# Minibinder design against a Phycisphaerae Fe(2+)-trafficking protein

Target, the Fe(2+)-trafficking protein from Phycisphaerae (possibly a single domain of it): MSTAELDARIQQFRKMAGDDPNNELGHFSLGKALLDAGQHQEAAQSFQRVLALNPNIGKAYQLLADAQLKLGQREFAVETLQRGIQTAHNRGDLMPRNEMSKSLKELGIEPPTFESTVAAAQVGEGQIQCNRCGRVMPKMANPPFRNAQGQMIQEKICAECWKEWIGMGTKVINELRLPLNDPQAQKMYDQHMLEFLNLT

Starting minibinder: QRLVRLDQLVPILEEANPETAAQMVEDLLDEPDGRFPADDIRAAIEALQRLPPNDDPEVRAVIERLRRVLAQI

Structure prediction before any mutation:
């Protein structure tokens, strides 16, 4: 992505965050654009605002910790990851929990031990290991969409994580005013969907 | 006040399975302060009626909810 494209995205999301300051989507999108642009201090501030509005967004802990590490704030990043691990564990979000645990271990800190010891090896017939939550779940009976992407989601995502995307996707359409008859807007919707589902 | 554009969902609804389509429309209808132009509601009803299978109970319930909203305009 070019520098001009990054700047345009930052301006768009800064306006969205300012127009609706109590909606975490704008602050999350702004924080990601700022990270991509290397503006780590402002990115951290955006993700802190996300977590103040909704402390259950596991990805925001990871991105905040990334920004804090880029700022040399190792101790703050450790605390951020520990909070995120606990939140993801409490929600049953095993993949974000395990990803943040790996990050903590790379920083030299032993992460909490959890009882989930058999997950990846025990996928039976008609089951999948959900790529977002990490739990072994029944495969959805029908693909969410009648195309190749829908078949991929059916193979990799459980019904509960799919339902959570539908709620978030509604926010994406409304807050970004995506005219989904426009191919570029549909590409943006798809990008948010794949990122949310950990399929990027 | 935000204008909710149900017609902008139509391309996604036409690709979706009935359960997903019903959930998408229902989530938009649940948004606070949502407004729905009559033409958008009609387009959503038509898209939902074309879904295979076209006798899904959740889809029927959402269509009835959309018709109630349309009647108040």
């Amino acid at each position: 992505m070019s520098t001009a494209e990054l700047d345009a995205r930052i301006q768009q999301f800064r306006k969205m965050a300012g127009d609706d300051p109590n909606n975490e989507l704008g602050h999350f999108s702004l924080g990601k654009a700022l990270l991509d642009a290397g503006q780590h201090q402002e990115a951290a501030q955006s993700f802190q605002r996300v977590l103040a509005l909704n402390p259950n967004i596991g990805k925001a802990y990871q991105l905040l910790a990334d920004a804090q590490l880029k700022l040399g704030q190792r101790e703050f990043a450790v605390e951020t990851l520990q909070r995120g691990i606990q939140t993801a564990h409490n929600r049953g979000d095993l993949m974000p929990r395990n990803e943040m645990s790996k990050s903590l271990k790379e920083l030299g800190i032993e992460p909490p031990t959890f009882e989930s010891t058999v997950a990846a090896a025990q996928v039976g017939e008609g089951q999948i290991q959900c790529n977002r939550c990490g739990r072994v779940m029944p495969k959805m009976a029908n693909p969410p969409f009648r195309n190749a992407q829908g078949q991929m989601i059916q193979e990799k995502i459980c019904a509960e994580c799919w339902k959570e995307w539908i709620g978030m996707g509604t926010k994406v359409i409304n807050e970004l005013r995506l005219p989904l008859n426009d191919p570029q807007a549909q590409k943006m919707y798809d990008q948010h969907m794949l990122e949310f589902l950990n399929l990027t | 006040q935000r204008l909710v554009r149900l017609d902008q969902l139509v391309p996604i609804l036409e690709e979706a399975n009935p359960e997903t389509a019903a959930q998408m429309v229902e989530d938009l209808l649940d948004e606070p302060d949502g407004r729905f132009p009559a033409d958008d509601i009609r387009a959503a009803i038509e898209a939902l009626q074309r879904l295979p299978p076209n006798d899904d109970p959740e889809v029927r319930a959402v269509i009835e909810r959309l018709r109630r909203v349309l009647a108040q305009i």

All structures and binding effects described here are computed, not measured.

## Design 1: E14D

Computationally, the binder carrying E14D binds comparably to the working design, which at this point is the starting sequence. Binder E14, in helix 1, forms a backbone hydrogen bond with target R146, and D14 keeps it. The extra length of glutamate appears to add little. The replacement is not carried forward.

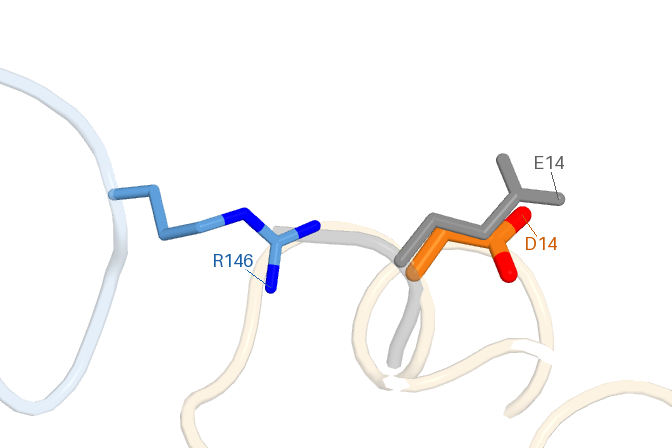
E14D beside target R146, with the old side chain in gray, the new one in orange and target residues in blue. Throughout, dashed lines are the polar contacts of just the one model drawn; the text goes by what most predictions agree on, which may be fewer bonds.

## Design 2: E15D

If E15D is tested, it is predicted to come out level with the working design. Binder position 15 pairs with target R146 backbone to backbone, before and after the replacement. That hydrogen bond uses no side-chain atoms, which probably explains the tolerance. E15 stays.

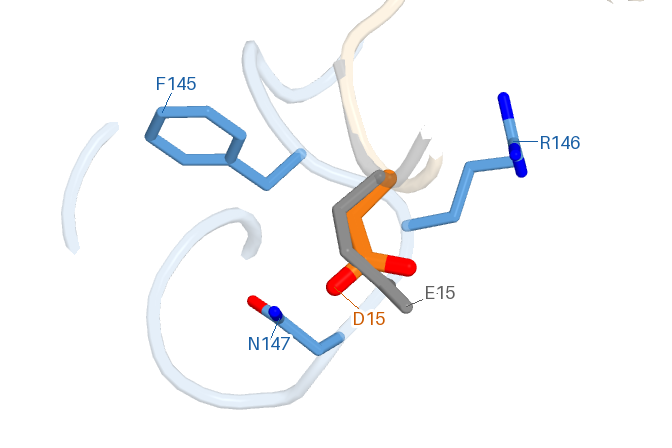
E15D with target F145, R146 and N147.

## Design 3: M24E and D27N

Quick pass on M24E with D27N: the pair seems to hurt predicted binding badly. In helix 2 of the working design, M24 rests against target F145 and I166, while D27 hydrogen-bonds to the backbone of target G167 and touches T170. The variant cannot be placed reliably on the target. A carboxylate against a hydrophobic patch is a plausible cause, but the replacements are not tested separately. Both are dropped.

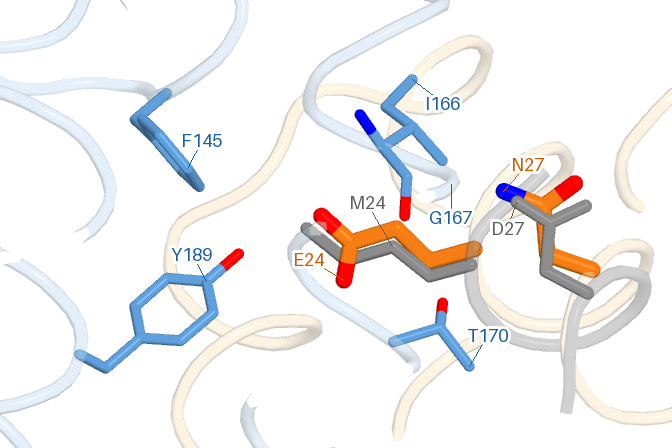
M24E and D27N near target F145, I166, G167, T170 and Y189.

## Design 4: N17R

The binder carrying N17R is computed to bind far less favorably than the working design. Binder N17, in the loop between helices 1 and 2, hydrogen-bonds to the backbones of target P143 and P144 and lies against P144. With arginine, no dependable binding arrangement emerges. A long, positive side chain may suit this close approach poorly, especially with target R146 nearby. N17 remains.

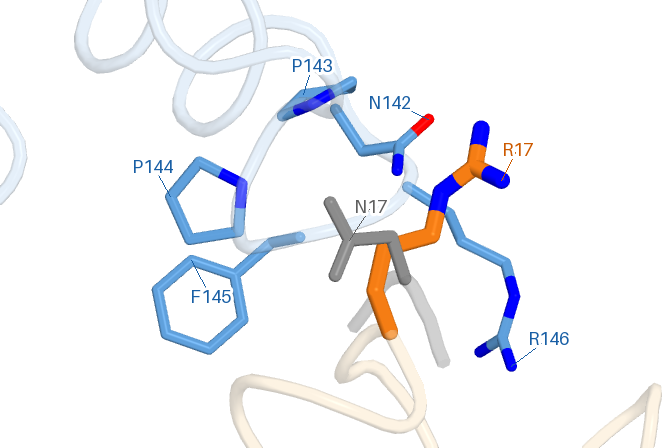
N17R beside the target loop from N142 to R146.

## Design 5: A16Q

If A16Q is tested, it is expected to fall far behind the working design. Binder A16 sits against target F145 and makes a backbone hydrogen bond with R146. The glutamine variant has no trustworthy modelled position on the target, so its contacts cannot show what goes wrong. The alanine is retained.

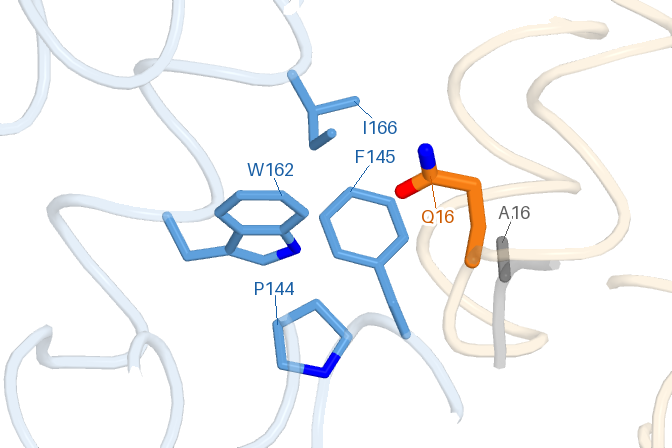
A16Q with target P144, F145, W162 and I166.

## Design 6: D27S

Quick pass on D27S: it seems to help predicted binding. Binder D27 lies against target T170 and hydrogen-bonds to the backbone of G167, whereas S27 hydrogen-bonds to T170 itself. A small, neutral hydroxyl is a natural partner for threonine and may cost less to bury than a carboxylate. This variant becomes the working design.

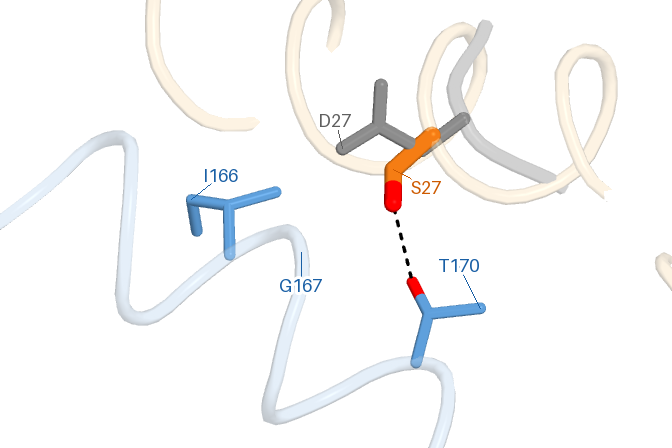
D27S facing target I166, G167 and T170.

## Design 7: L28Q and I73V

Computationally, the binder carrying L28Q and I73V binds more favorably than the working design. Q28 keeps the leucine's contact with target T170 and adds a hydrogen bond to N174. Along helix 1, binder Q8 gains a backbone pairing with target L180, and binder L9 settles against I173 and L180.

Position 73, the binder's last residue, has no lasting target contact in either form. L28Q is therefore the likelier contributor, as its amide suits the polar T170 and N174 surface. Both replacements are carried forward.

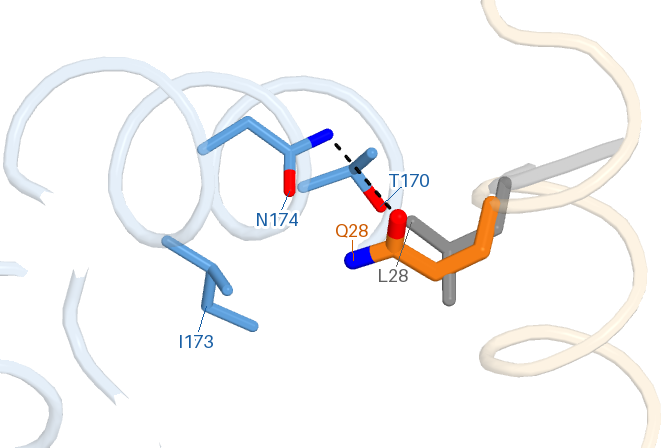
L28Q with target T170, I173 and N174.

## Design 8: L9V, E15Q and A16R

If L9V, E15Q and A16R are tested together, they are predicted to finish even with the working design. Binder V9 only grazes target I173, where leucine reached both I173 and L180. Q15 and R16 lose their positions' backbone hydrogen bonds with target R146, although R16 still rests on F145. Binder V4 leaves target I173, R177 and L178, while binder R5 engages N174 and Q8 meets I173, perhaps compensating.

Arginine is tolerated at position 16 in this combination, so bulk alone is an unlikely explanation for A16Q. None of these replacements is kept.

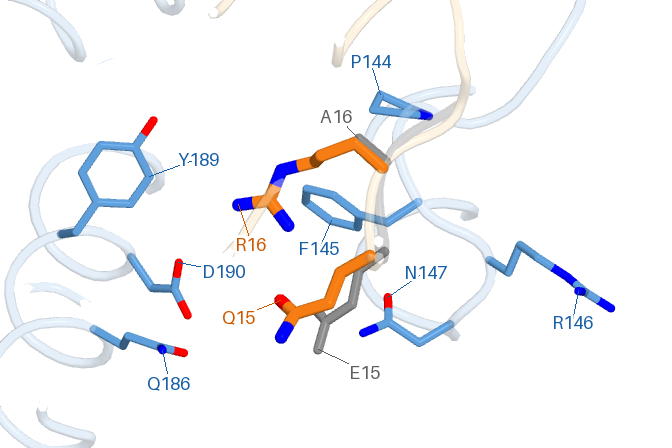
E15Q and A16R near target P144, F145, R146, N147, Q186, Y189 and D190.

## Design 9: P11H and Q28T

Quick pass on P11H with Q28T: the pair looks neutral for predicted binding. Binder H11 keeps the proline's contact with target N181 and also reaches L180. The shorter T28 loses the hydrogen bond to target N174 and only brushes T170. The binder's N-terminal contacts shift from V4 to R5 and Q8, as in design 8. Gains and losses may cancel, and the working design is unchanged.

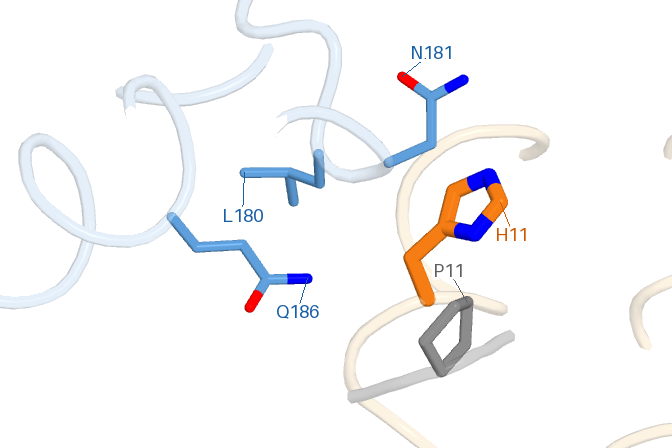
P11H beside target L180, N181 and Q186.

## Design 10: E14D and Q28L

The binder carrying E14D and Q28L is computed to bind less favorably than the working design. D14 preserves the backbone hydrogen bond with target R146. L28 still touches target T170 but cannot hydrogen-bond to N174, and binder Q8 loses its hold on target N181.

Because E14D alone was neutral, the return to leucine is the likelier cause. Threonine also lacked the N174 bond yet was tolerated alongside P11H, so polarity at position 28 may matter as well as that particular bond. Both replacements are discarded.

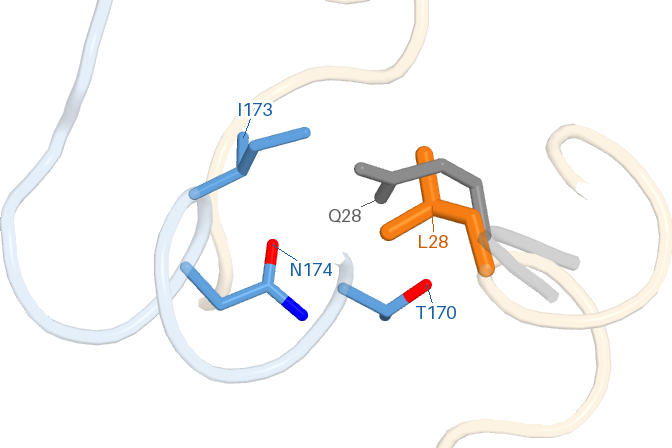
Q28L with target T170, I173 and N174.

## Design 11: Q8S, N17D and M24L

If Q8S, N17D and M24L are tested together, they are expected to come out ahead of the working design. Binder S8 retains contact with target P179 and the backbone pairing with N181, but not the one with L180. D17 gives up the hydrogen bond to target P143, keeps the P144 contacts and adds contact with N142. L24 rests on target I166, as methionine did.

Elsewhere, binder E15 gains a hydrogen bond to target N147, T20 meets F145 and V4 meets P179, while L9 leaves I173 and L180. An acid at position 17 may suit the neighborhood of target R146, though no salt bridge appears and no replacement can be credited alone. All three enter the working design.

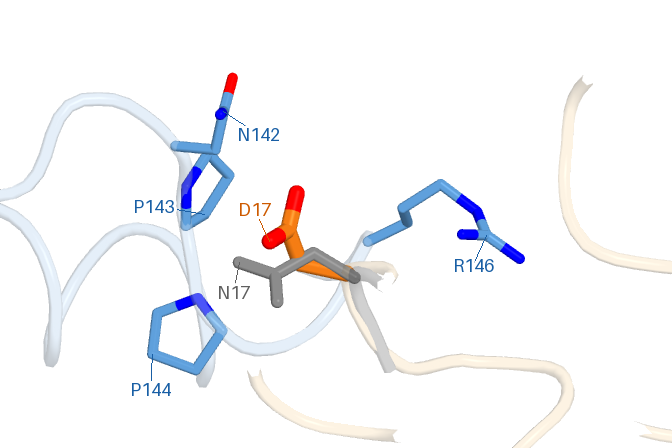
N17D beside target N142, P143, P144 and R146.

## Design 12: D17N and E31D

Quick pass on D17N with E31D: the pair seems to weaken predicted binding. Binder N17 recovers the hydrogen bond to target P143 but loses contact with N142. In the loop after helix 2, the shorter D31 no longer reaches target T170 and only skims N174. Binder L3 and V4 also lose interactions with target N174, and V4 leaves P179. Either the lost charge at 17 or the lost reach at 31 could be responsible, and neither replacement is adopted.

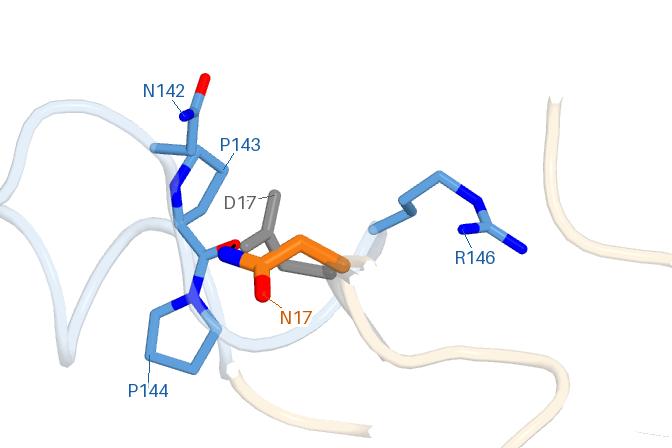
D17N beside target N142, P143, P144 and R146.

## Design 13: V4I and P37L

Computationally, the binder carrying V4I and P37L binds about as well as the working design. Binder V4 nestles among target I173, R177, L178 and P179 and makes a backbone hydrogen bond with N174, whereas I4 has only a glancing contact with N174. Position 37 stays off the interface.

The S8 pairing with target N181 and the I12 contact with F145 also go. A salt bridge from binder R2 to target E175 and renewed contact between binder Q28 and T170 may offset these losses, suggesting that the N-terminus has alternative placements. The working design stands.

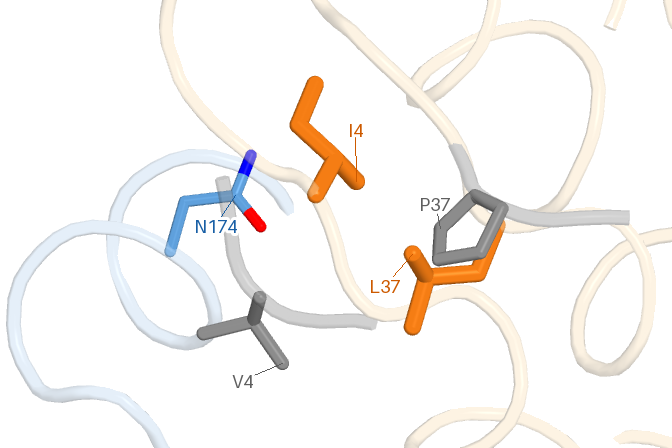
V4I and P37L with target N174, the old binder overlaid on the new pose.

## Design 14: I12L and Q49R

If I12L and Q49R are tested together, they are predicted to trail the working design. Binder L12 touches the same target residues as isoleucine, namely F145, L180 and Y189. Position 49, in helix 3, has no persistent target contact before or after. Binder L3 and V4 lose interactions with target N174 and V4 leaves I173, while S8 gains a hydrogen bond to the target L178 backbone. Contacts at the replaced positions do not explain the decline. Neither replacement is kept.

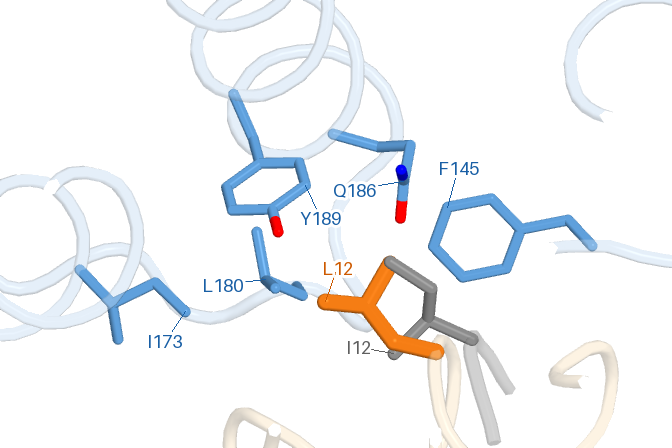
I12L among target F145, I173, L180, Q186 and Y189.

## Design 15: E14L and E31K

Quick pass on E14L with E31K: the pair seems to cause a large drop in predicted binding. In the working design, E14 makes a backbone hydrogen bond with target R146 and E31 lies against T170. The variant yields no reliable complex. It removes an acid beside a target arginine and reverses the charge at position 31, so electrostatics may contribute, but the effects cannot be separated. Both glutamates stay.

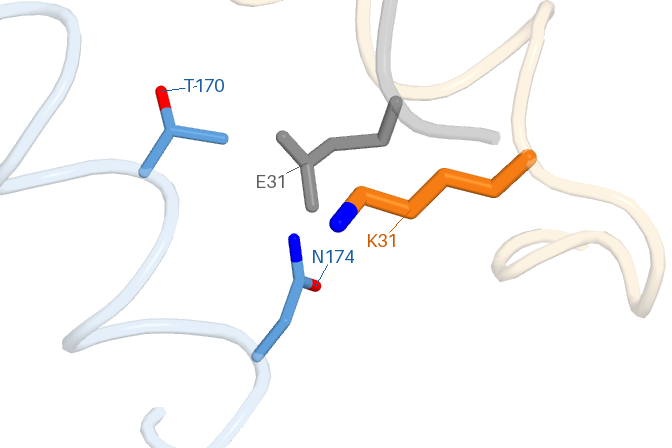
E31K near target T170 and N174, with the variant overlaid on the earlier design's pose.

## Design 16: S8P and I12L

The binder carrying S8P and I12L is computed to bind on a par with the working design. Binder P8 touches target I173 in place of P179 and loses the backbone pairing with N181. L12 keeps target Y189 but leaves F145 and L180, and binder L3 and V4 again lose interactions with target N174. The contacts do not explain why these losses cost so little. The pair is not carried forward.

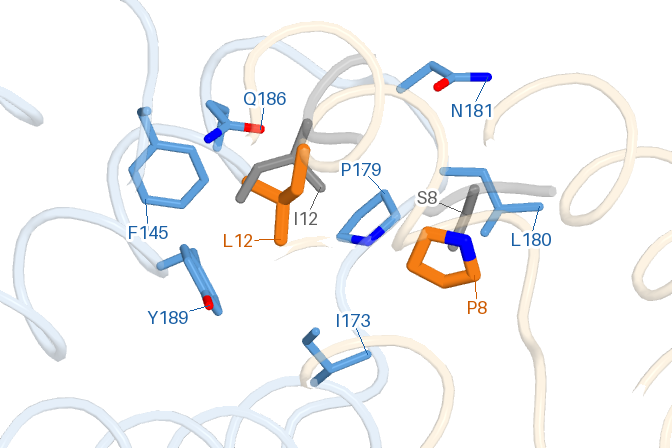
I12L and S8P with target F145, I173, P179, L180, N181, Q186 and Y189.

## Design 17: V4I, I12L and E26N

If V4I, I12L and E26N are tested together, they are expected to match the working design. Binder I4 again only grazes target N174, L12 preserves contact with F145, L180 and Y189, and position 26 has no stable target contact. Binder S8 loses target P179 and N181, while Q28 regains T170.

With I12L present in both this design and design 16, leucine appears acceptable at position 12, and the decline in design 14 may involve Q49R or the combination. The working design is retained.

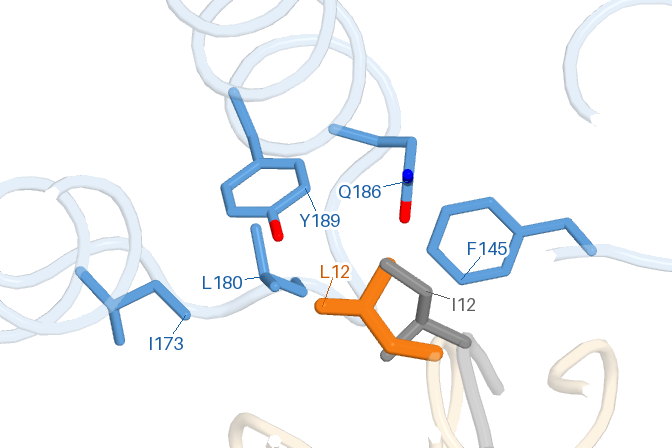
I12L among target F145, I173, L180, Q186 and Y189.

## Design 18: R60Q

Quick pass on R60Q: predicted binding seems unchanged. Binder position 60, in helix 4, makes no sustained target contact as either arginine or glutamine, which fits the neutral result. R60 stays.

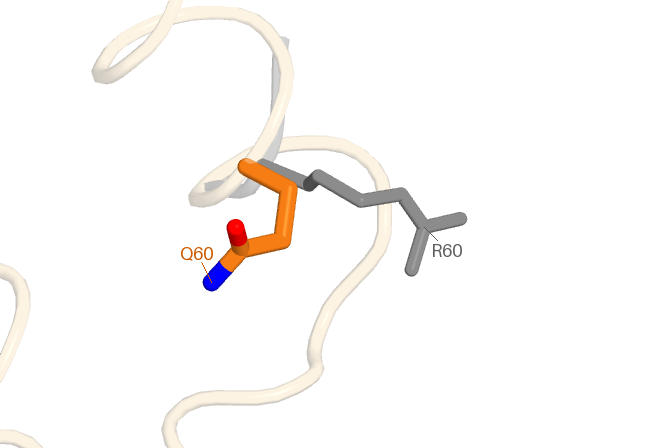
R60Q, with no target residue close enough to be drawn.

## Final design

The best overall is design 11, which carries Q8S, N17D, M24L, D27S, L28Q and I73V. It is predicted to bind far better than the starting binder, with a confidently modelled interface.

Final sequence: QRLVRLDSLVPILEEADPETAAQLVESQLDEPDGRFPADDIRAAIEALQRLPPNDDPEVRAVIERLRRVLAQV

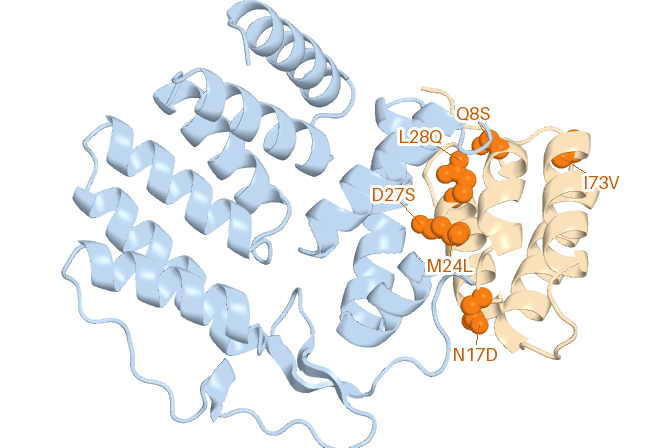
The final complex, with the target in pale blue, the binder in pale orange and side chains that differ from the start as orange spheres.

## What the predictions favor

The target's N142 to N147 loop is held largely through backbone hydrogen bonds from binder positions 14 to 17. The predictions accept either acid at 14 and 15, and the best design has alanine at 16 and aspartate at 17. A16Q and N17R are each strongly disfavored.

The target's hydrophobic surface is best met by aliphatic side chains: isoleucine, or in some combinations leucine, at binder 12 against target F145, L180 and Y189, and leucine or methionine at binder 24 against I166. Binder T20 adds a hydrogen bond to target W162, and Q23 also rests on I166, though neither is varied here.

Against target T170 and N174, the predictions favor neutral polar groups. Serine at binder 27 is the one improvement isolated by a single replacement, and glutamine appears better than leucine at 28. Binder V4 and S8 engage the target's I173 to N181 stretch, but their contacts often rearrange without a predicted penalty.

Glutamate is the safest choice at binder 31, since both alternatives appear in poorer designs. M24E with D27N and E14L with E31K are combinations to avoid, although the predictions do not assign either loss to a single residue.